The surface that this binder covers is a strip of β-strand, largely nonpolar, framed by loops and helix ends that carry charged side chains. It belongs to a DUF3247 family protein from Pseudoxanthomonas composti, and the sequence shown may be one domain of it. The binder is a 92-residue helical miniprotein.

Target sequence: MTKVTNHTATDPASVEQLRALQLELDAEGKFEFHMRDQTVFKGTVVERPAVVLGVDGDGQEGFNGLVRVDAEDGQSRLIKLEDITRVVRLGSA

Starting binder sequence: SEKEEALRILEEIIREIKESGRTEGYEEHKDDLEEVLEDPELRHLFYKALKQGKEQYEESKRRPSRFRISPETVFAVLMMIVEMLLERKRAQ

Computed backbone of the complex, before any changes:
Amino acid sequence: MTKVTNHTATDPASVEQLRALQLELDAEGKFEFHMRDQTVFKGTVVERPAVVLGVDGDGQEGFNGLVRVDAEDGQSRLIKLEDITRVVRLGSA
Amino acid sequence: SEKEEALRILEEIIREIKESGRTEGYEEHKDDLEEVLEDPELRHLFYKALKQGKEQYEESKRRPSRFRISPETVFAVLMMIVEMLLERKRAQ
Repeated sequence: MTKVTNHTATDPASVEQLRALQLELDAEGKFEFHMRDQTVFKGTVVERPAVVLGVDGDGQEGFNGLVRVDAEDGQSRLIKLEDITRVVRLGSA
Repeated sequence: SEKEEALRILEEIIREIKESGRTEGYEEHKDDLEEVLEDPELRHLFYKALKQGKEQYEESKRRPSRFRISPETVFAVLMMIVEMLLERKRAQ
């Protein structure tokens, strides 16, 4: 299933990239999100991202992270960190 | 036991979701969660993830800021892991 393959980011470079995203989003504010599917949208981060590591069947760490985003349309969404390619901080919320 | 401790931690997270006034769905995940907790191998893997999630959540609450991890978001991450564990088990 596609969700399992999305949680196999055990390679150190991919993990470091996701950790950098976690740190960027660990700041309350407005962001522009550039998604893996090439969608671009703006939203506000009002909570710290939640990240849990480790849980593949071999005991290797997988990166499992979510960030809650209040989109400009008023909808609150949970976004998987591995679905984001980069963010641009636009300012304070 | 790991099962008893896992249930205790989950109940605490669910209680905090209810206290926050949100309704993230334990009922939507109940069957999958029971399946994970009844399988010793899946239970052990989930328990390790659960402890990490709980610790991260508790550390977040110790900060003076209101910019925190919410309990429903921690629960959502943990339920993603439940789904992953079951899909791997069923694919074997």

On the target, the strand residues V51, V52, L53, N64 and L66 form the middle of the site. Around them lie D26, A27, E28, E47 and R48 on one side, and V55, D56, D58 and G59 on another. The starting binder meets this surface with helix 3, helix 4 and the loop between them. Every pose and every outcome below is a model's prediction; no assay has tested any of them. Each mutant is built on the current lead and compared with it, and the starting binder is the first lead.

Problem: A mutant carries F67K and I69F in the loop before helix 4, and M80I and E83N in helix 4. How does it compare with the current lead?

Solution: Predicted affinity falls sharply, and the lead stays. In the lead, F67 lies along the target's D26, A27, E28, V45, V46, E47 and R48, I69 touches R48 and A50, and M80 covers L66 and K80. The mutant's side chains cannot be placed reliably, so its new contacts are unknown. One plausible factor is that a charged lysine replaces the broad nonpolar face of F67, but four substitutions share the result.

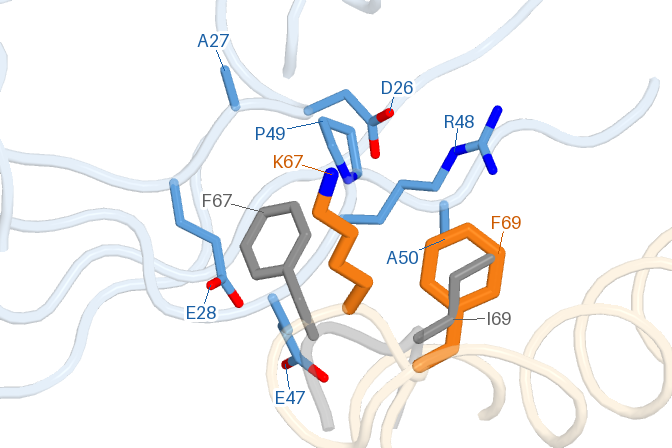
Close-up of F67K and I69F, with the old side chains gray, the new ones orange and the target's residues, including D26, E47, R48 and A50, blue. The close-ups each come from a single predicted structure, whose polar contacts are dashed; the text counts only contacts that most of the models share.

Problem: The next mutant combines L45I in helix 3 with I81S in helix 4. Is it expected to help or hurt?

Solution: Neither; it ranks level with the lead, which is kept. I81 sits against the target's V52 and N64, while S81 instead hydrogen-bonds to N64 and to the backbone of L53. I45 rests on V55, where L45 makes only marginal contact. The polar contacts of serine may offset the nonpolar ones it gives up.

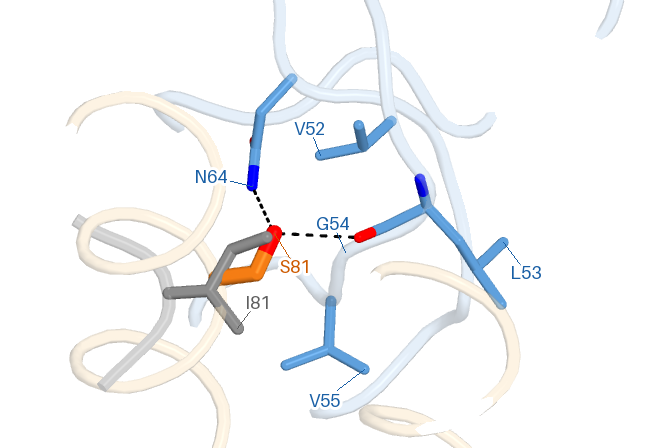
Close-up of I81S beside the target's V52, L53, G54, V55 and N64.

Problem: This mutant has R22Y and F67I in loops, and E59N and S60P in helix 3. Is it more or less likely to bind?

Solution: Less likely, by the model, so the lead is unchanged. I67 keeps the target's A27, E28, E47 and R48 but loses D26, V45 and V46, probably because isoleucine is smaller than phenylalanine. Y22 has no steady contact, though R22 only faced the like charge of target R68. N59 and P60 just graze target R48, as E59 and S60 did. The four effects cannot be separated.

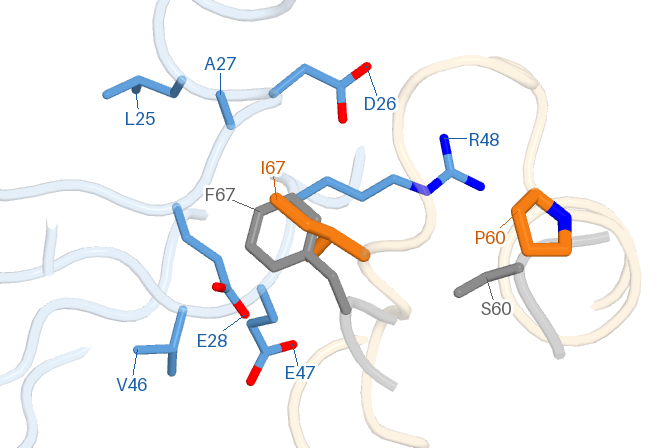
Close-up of F67I and S60P, with the target's D26, A27, E28, E47 and R48 among the residues drawn.

Problem: Here G53P and Q56M fall in helix 3, R68K in the loop and E83A in helix 4. Where does the mutant rank?

Solution: It ranks lower, and the lead stands. Q56 hydrogen-bonds to the backbone of the target's V51 and also rests on that residue; M56 keeps only the second contact, since its side chain is nonpolar. K68 preserves the backbone-to-backbone hydrogen bond with target R48. P53 and A83 change little that is visible, so the lost hydrogen bond is a candidate cause, not a proven one.

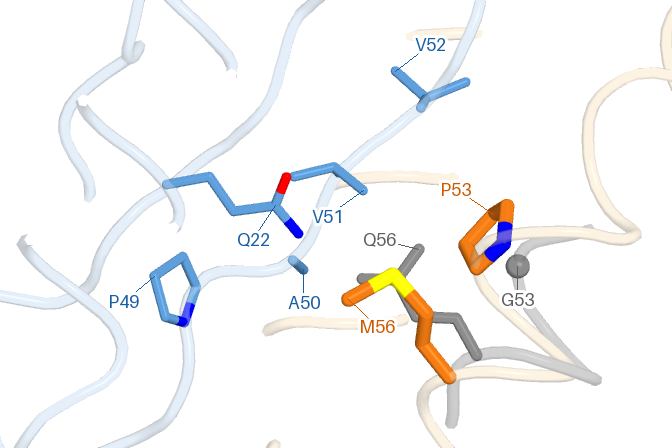
Close-up of Q56M and G53P near the target's Q22, P49, A50, V51 and V52.

Problem: A mutant brings A49I and Q52Y to helix 3, and V77Y and E87M to helix 4. What happens to predicted affinity?

Solution: It stays about the same, so nothing is carried forward. Y77 gives up the target's A50 but still covers V52, N64 and L66, and adds hydrogen bonds to N64 and the backbone of L53. Y52 loses a hydrogen bond to that backbone and reaches F63. I49 gains L53, G54 and V55, while M87 loses the contact E87 has with V4. Gains and losses seem to balance.

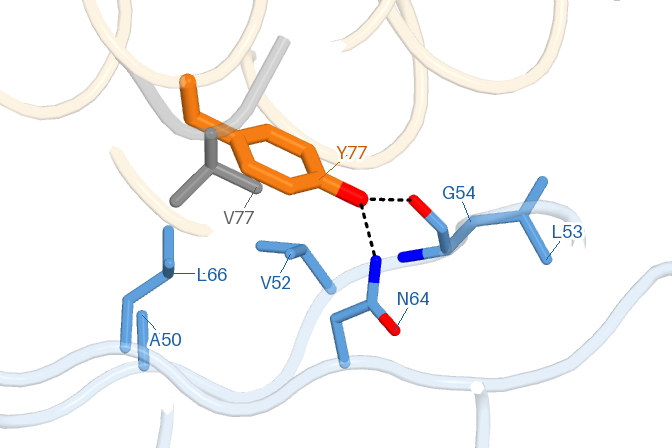
Close-up of V77Y with the target's A50, V52, L53, G54, N64 and L66.

Problem: Three substitutions in helix 3, L42F, L45Y and Q56E, are joined by F67R in the loop. Is the mutant expected to help?

Solution: It is expected to hurt, and the lead remains. R67 only grazes the target's D26 and R48, so most of the surface held by F67 is given up. E56 trades the hydrogen bond to the V51 backbone for a salt bridge with R19 and a hydrogen bond to Q22. Y45 rests on V55, and F42 touches nothing steadily. The likeliest weakness is a charged side chain in place of a nonpolar one at 67, though the substitutions came together.

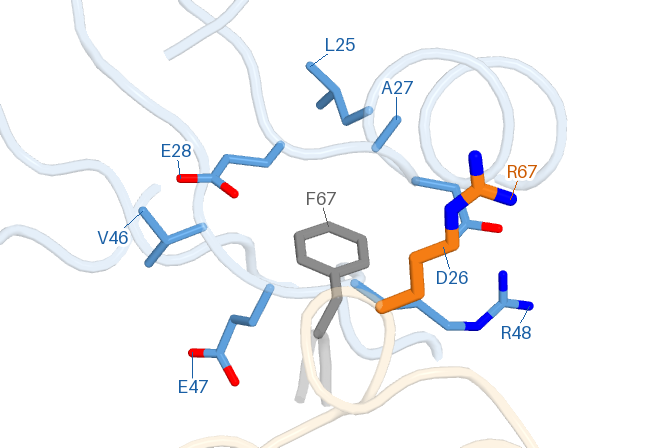
Close-up of F67R, with the target's D26, A27, E28, E47 and R48 among the residues drawn.

Problem: This mutant combines K3E in helix 1, S60L in helix 3, F67W in the loop and M80E in helix 4. Does it outrank the lead?

Solution: No, it ranks far lower. In the lead, F67 spans the target's D26 to E28 and V45 to R48, M80 covers L66 and K80, S60 brushes R48, and K3 has no steady contact. The mutant's side chains have no dependable placement, so the contacts cannot say which substitution does the damage.

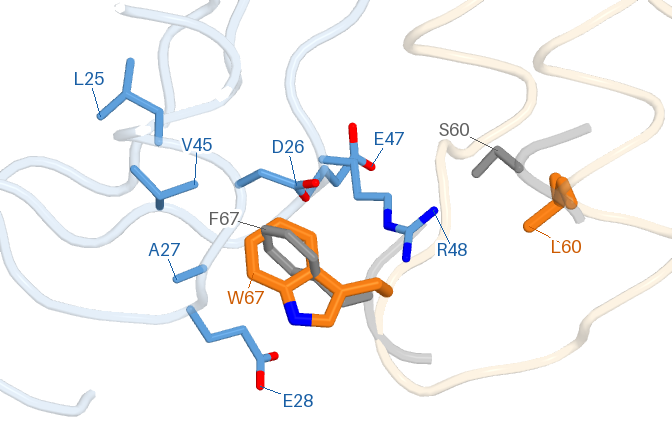
Close-up of F67W and S60L, with the target's D26, A27, E28, V45, E47 and R48 among the residues drawn.

Problem: Two substitutions near the end of helix 4, E83P and R88Y, make up the next mutant. Is it more or less likely to bind?

Solution: More likely, by the model. It becomes the current lead, and P83 and Y88 are carried forward. R88 lies against the target's D56; Y88 moves to D58 and G59, where an aromatic ring may suit the exposed glycine. P83 loses only a faint contact with K3. Elsewhere the binder's K48 now pairs with E61 and rests on L53, while V77 loses A50 and N64. Either substitution could be responsible.

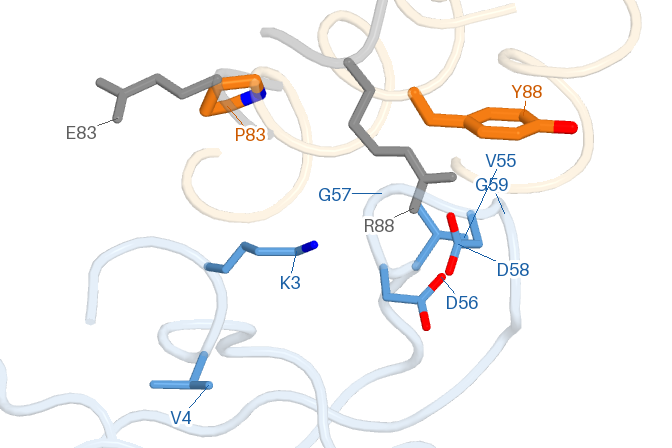
Close-up of R88Y and E83P near the target's K3, V4, V55, D56, G57, D58 and G59.

Problem: On the new lead, S60R is placed in helix 3 and E72K at the start of helix 4. How does predicted affinity respond?

Solution: It drops by a large margin, so both are left behind. E72 lightly touches the target's R68, and K72 sets a second positive charge beside it, which probably repels. Hydrogen bonds from S70 to E47 and from T73 to R68 also disappear. R60 finds no steady contact, and its share of the loss is unknown.

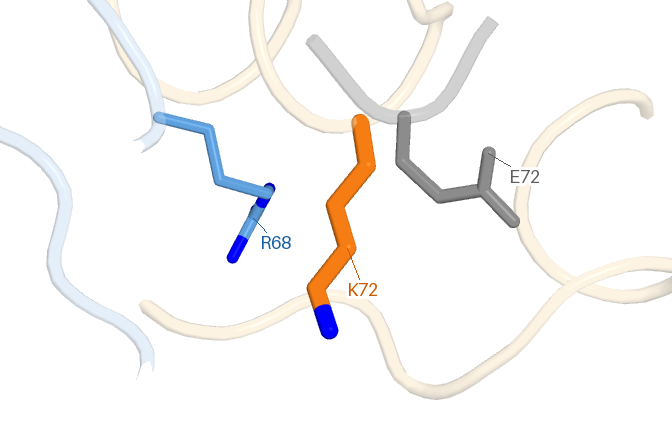
Close-up of E72K beside the target's R68.

Problem: A mutant pairs A49L with E59D, both in helix 3. Does it rank higher or lower?

Solution: Lower, and the lead holds. E59 forms a salt bridge with target R48; D59 has the same charge but no steady contact, perhaps because it is shorter. L49 exchanges the target's L53 for G54 while keeping V52. The salt bridge between the binder's K48 and E61 is lost as well, so the fault cannot be pinned on one substitution.

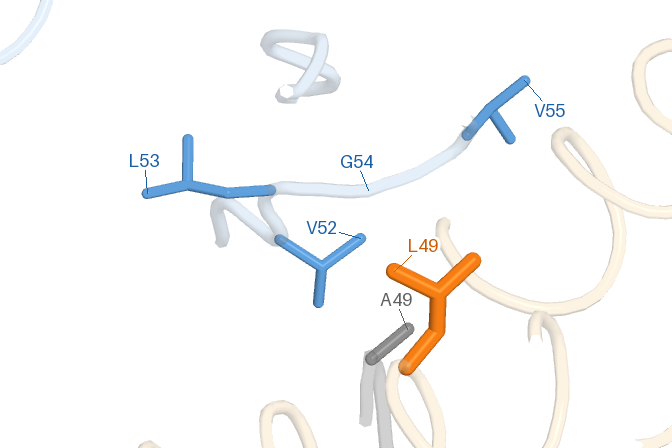
Close-up of A49L against the target's V52, L53, G54 and V55.

Problem: Q56E in helix 3, F67Y and I69L in the loop, and A76K in helix 4 are combined. Is this expected to help or hurt?

Solution: It is expected to hurt badly, and the lead is kept. Y67 retains only D26 from the wide patch F67 covers. E56 again swaps the V51 backbone for the target's R19 and Q22, and the salt bridge from E59 to target R48 is gone. L69 keeps both of its partners, R48 and A50, and K76 gains L78. The shrunken contact at 67 is a reasonable suspect among four substitutions.

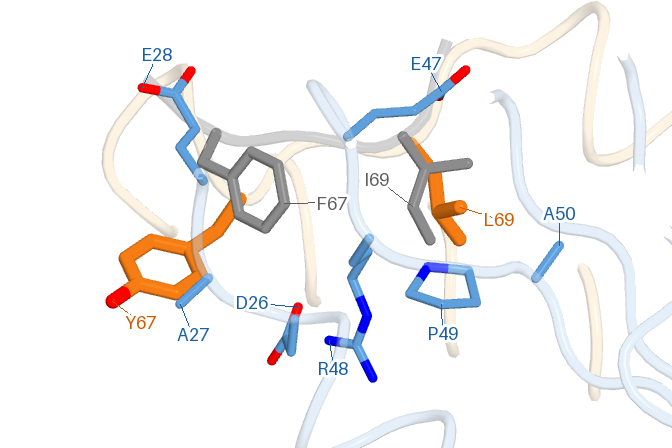
Close-up of F67Y and I69L near the target's D26, A27, E28, E47, R48, P49 and A50.

Problem: The next mutant has Q52M in helix 3 and T73L in helix 4. What does the model predict?

Solution: Predicted affinity rises. The mutant is the current lead from here on, with M52 and L73 carried forward. T73 hydrogen-bonds to the target's E47 and R68; L73 gives those up to lie against E47, P49, A50 and L66. M52 loses the hydrogen bond to the L53 backbone but keeps V52 and L53 and adds F63. Larger nonpolar side chains probably suit these mostly nonpolar neighbors, though the two are not tested apart.

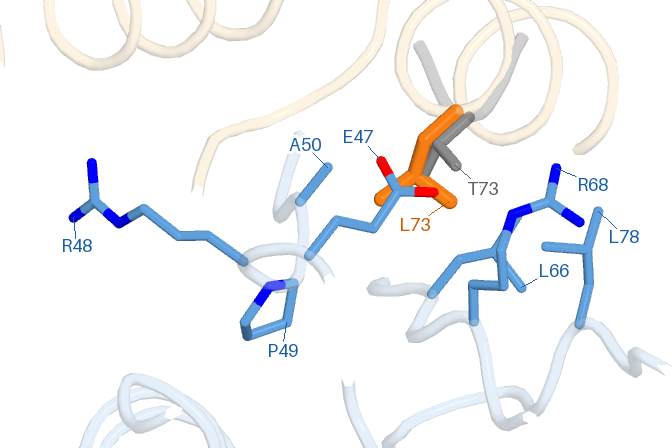
Close-up of T73L with the target's E47, R48, P49, A50, L66, R68 and L78.

Problem: R66K in the loop and E87R in helix 4 form a mutant. Does the ranking move?

Solution: Hardly at all; the two designs are about equal, and the lead stays. Position 66 has no steady contact before or after. E87 rests on the target's V4, whereas R87 only skims N6. The likely reading is that this edge contact contributes little.

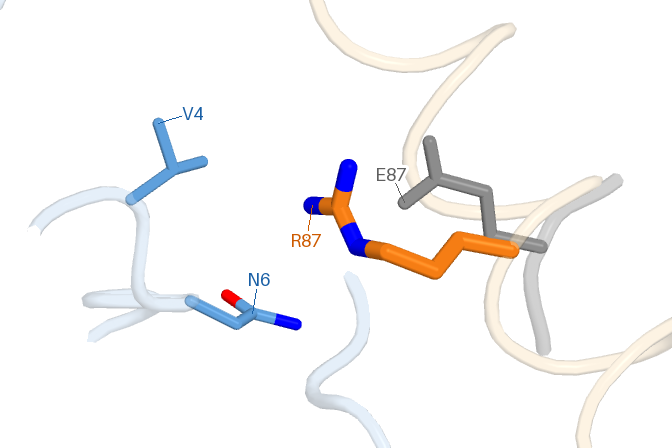
Close-up of E87R near the target's V4 and N6.

Problem: K48Y in helix 3 is combined with E87W in helix 4. Is the mutant more or less likely to bind?

Solution: Less likely, by the model, and neither substitution is kept. The binder's K48 rests on the target's L53 and forms a salt bridge with E61. Y48 has no positive charge to pair with E61 and barely meets L53, which probably costs affinity. W87 still sits on V4, but I81 loses V52, so a contribution from position 87 remains possible.

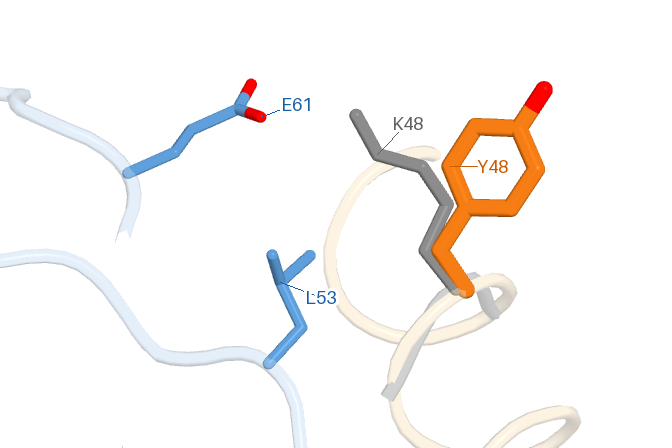
Close-up of K48Y with the target's L53 and E61.

Problem: S20R in helix 1, K48R in helix 3, and M80E and M84Q in helix 4 are introduced together. Where does this mutant rank?

Solution: Higher. It takes over as the current lead, carrying R20, R48, E80 and Q84 forward. Binder R48 keeps both contacts of K48, with L53 and E61. E80 gives up N64 but keeps L66 and forms a salt bridge with the target's K80, despite the like charge of E82 nearby. Q84 hydrogen-bonds to N64 and to the backbones of N6 and V55. R20 touches nothing steadily. The added polar and charged pairings may explain the gain, but no single one can be credited.

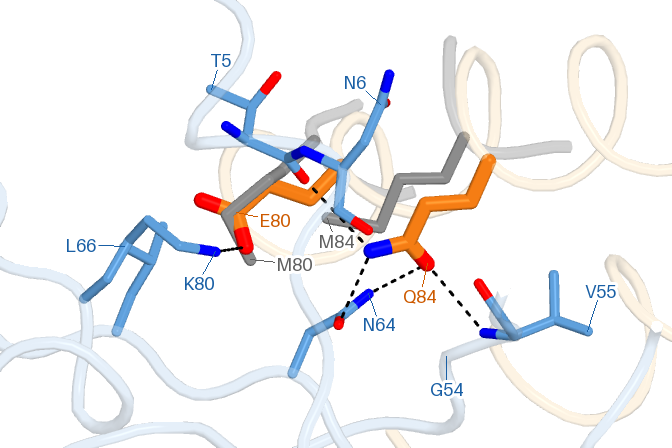
Close-up of M80E and M84Q near the target's T5, N6, G54, V55, N64, L66 and K80.

Problem: Two loop substitutions, F67W and R68Q, are tried on this lead. Do they help?

Solution: They are expected to hurt, so the lead is unchanged. W67 keeps every target contact of F67 and adds a hydrogen bond to D26, and Q68 keeps the backbone-to-backbone hydrogen bond with target R48. The contacts do not explain the lower rank.

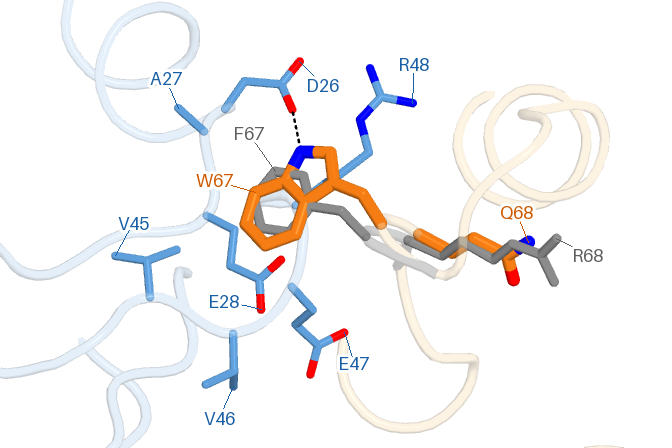
Close-up of F67W and R68Q with the target's D26, A27, E28, V45, V46, E47 and R48.

Problem: A mutant carries A49F in helix 3, R68K in the loop, and V77M and Q84T in helix 4. How does it fare?

Solution: It ranks far lower, and the lead stands. M77 touches the same target residues as V77, namely V52, N64, G65 and L66, and K68 keeps its backbone hydrogen bond. F49 adds G54 and V55 to L53. T84, a smaller side chain, keeps V55 but none of the hydrogen bonds of Q84, which may be part of the loss. The four substitutions remain entangled.

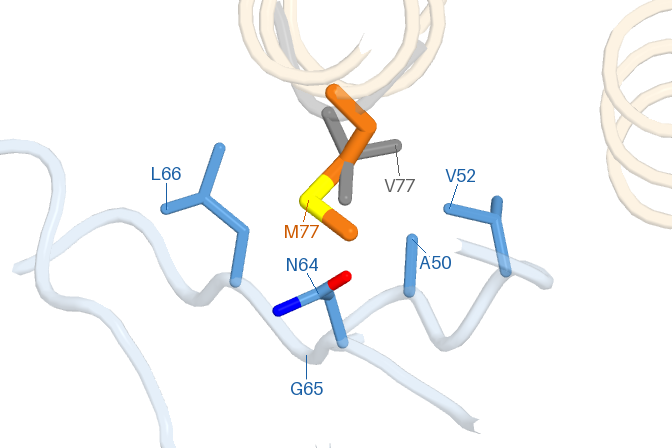
Close-up of V77M beside the target's A50, V52, N64, G65 and L66.

The lead that remains is the best design overall. It differs from the starting binder by S20R, K48R, Q52M, T73L, M80E, E83P, M84Q and R88Y, and its predicted affinity ranks far above the start.

Final binder sequence: SEKEEALRILEEIIREIKERGRTEGYEEHKDDLEEVLEDPELRHLFYRALKMGKEQYEESKRRPSRFRISPELVFAVLMEIVPQLLEYKRAQ

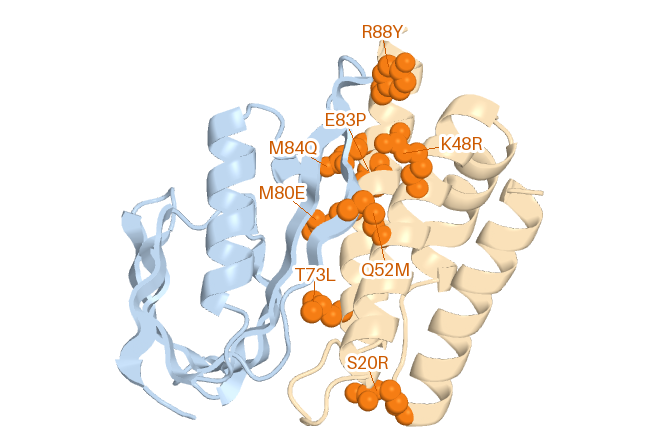
The whole final complex, with the target pale blue, the binder pale orange and the side chains that differ from the start shown as orange spheres.

What does this target want from a binder? The predictions favor phenylalanine at 67, against the patch from D26 to E28 and V45 to R48. Lysine, isoleucine, arginine, tyrosine and tryptophan all appear in lower-ranked mutants, always with companions, and tryptophan loses no contact when its placement is clear. Nonpolar side chains are favored at 52 and 73, where methionine and leucine rise together over the target's central strands.

Charge should match its surroundings. The predictions favor a positive residue at 48, facing E61, and glutamate at 59, facing target R48; asparagine and aspartate at 59 both sit in lower-ranked mutants. A positive charge at 72, near the target's R68, is best avoided, although its one test also includes S60R. Glutamate at 80 can pair with K80, but it appears in both a higher-ranked and a far lower-ranked mutant, so its value depends on context or companions.

Glutamine is favored at 56, where methionine and glutamate each lose the hydrogen bond to the V51 backbone, and at 84, where it reaches N6, V55 and N64. Tyrosine at 88 suits D58 and G59, with P83 sharing the credit. At 49, alanine looks safest: leucine and phenylalanine accompany losses, while isoleucine makes no difference in its mixed mutant. Serine at 60 is also worth keeping, since proline, leucine and arginine all occur in lower-ranked mutants. Position 87 looks more tolerant, as methionine and arginine there leave the ranking level. Most of these lessons come from combined substitutions, so they are guides to test singly, not settled rules.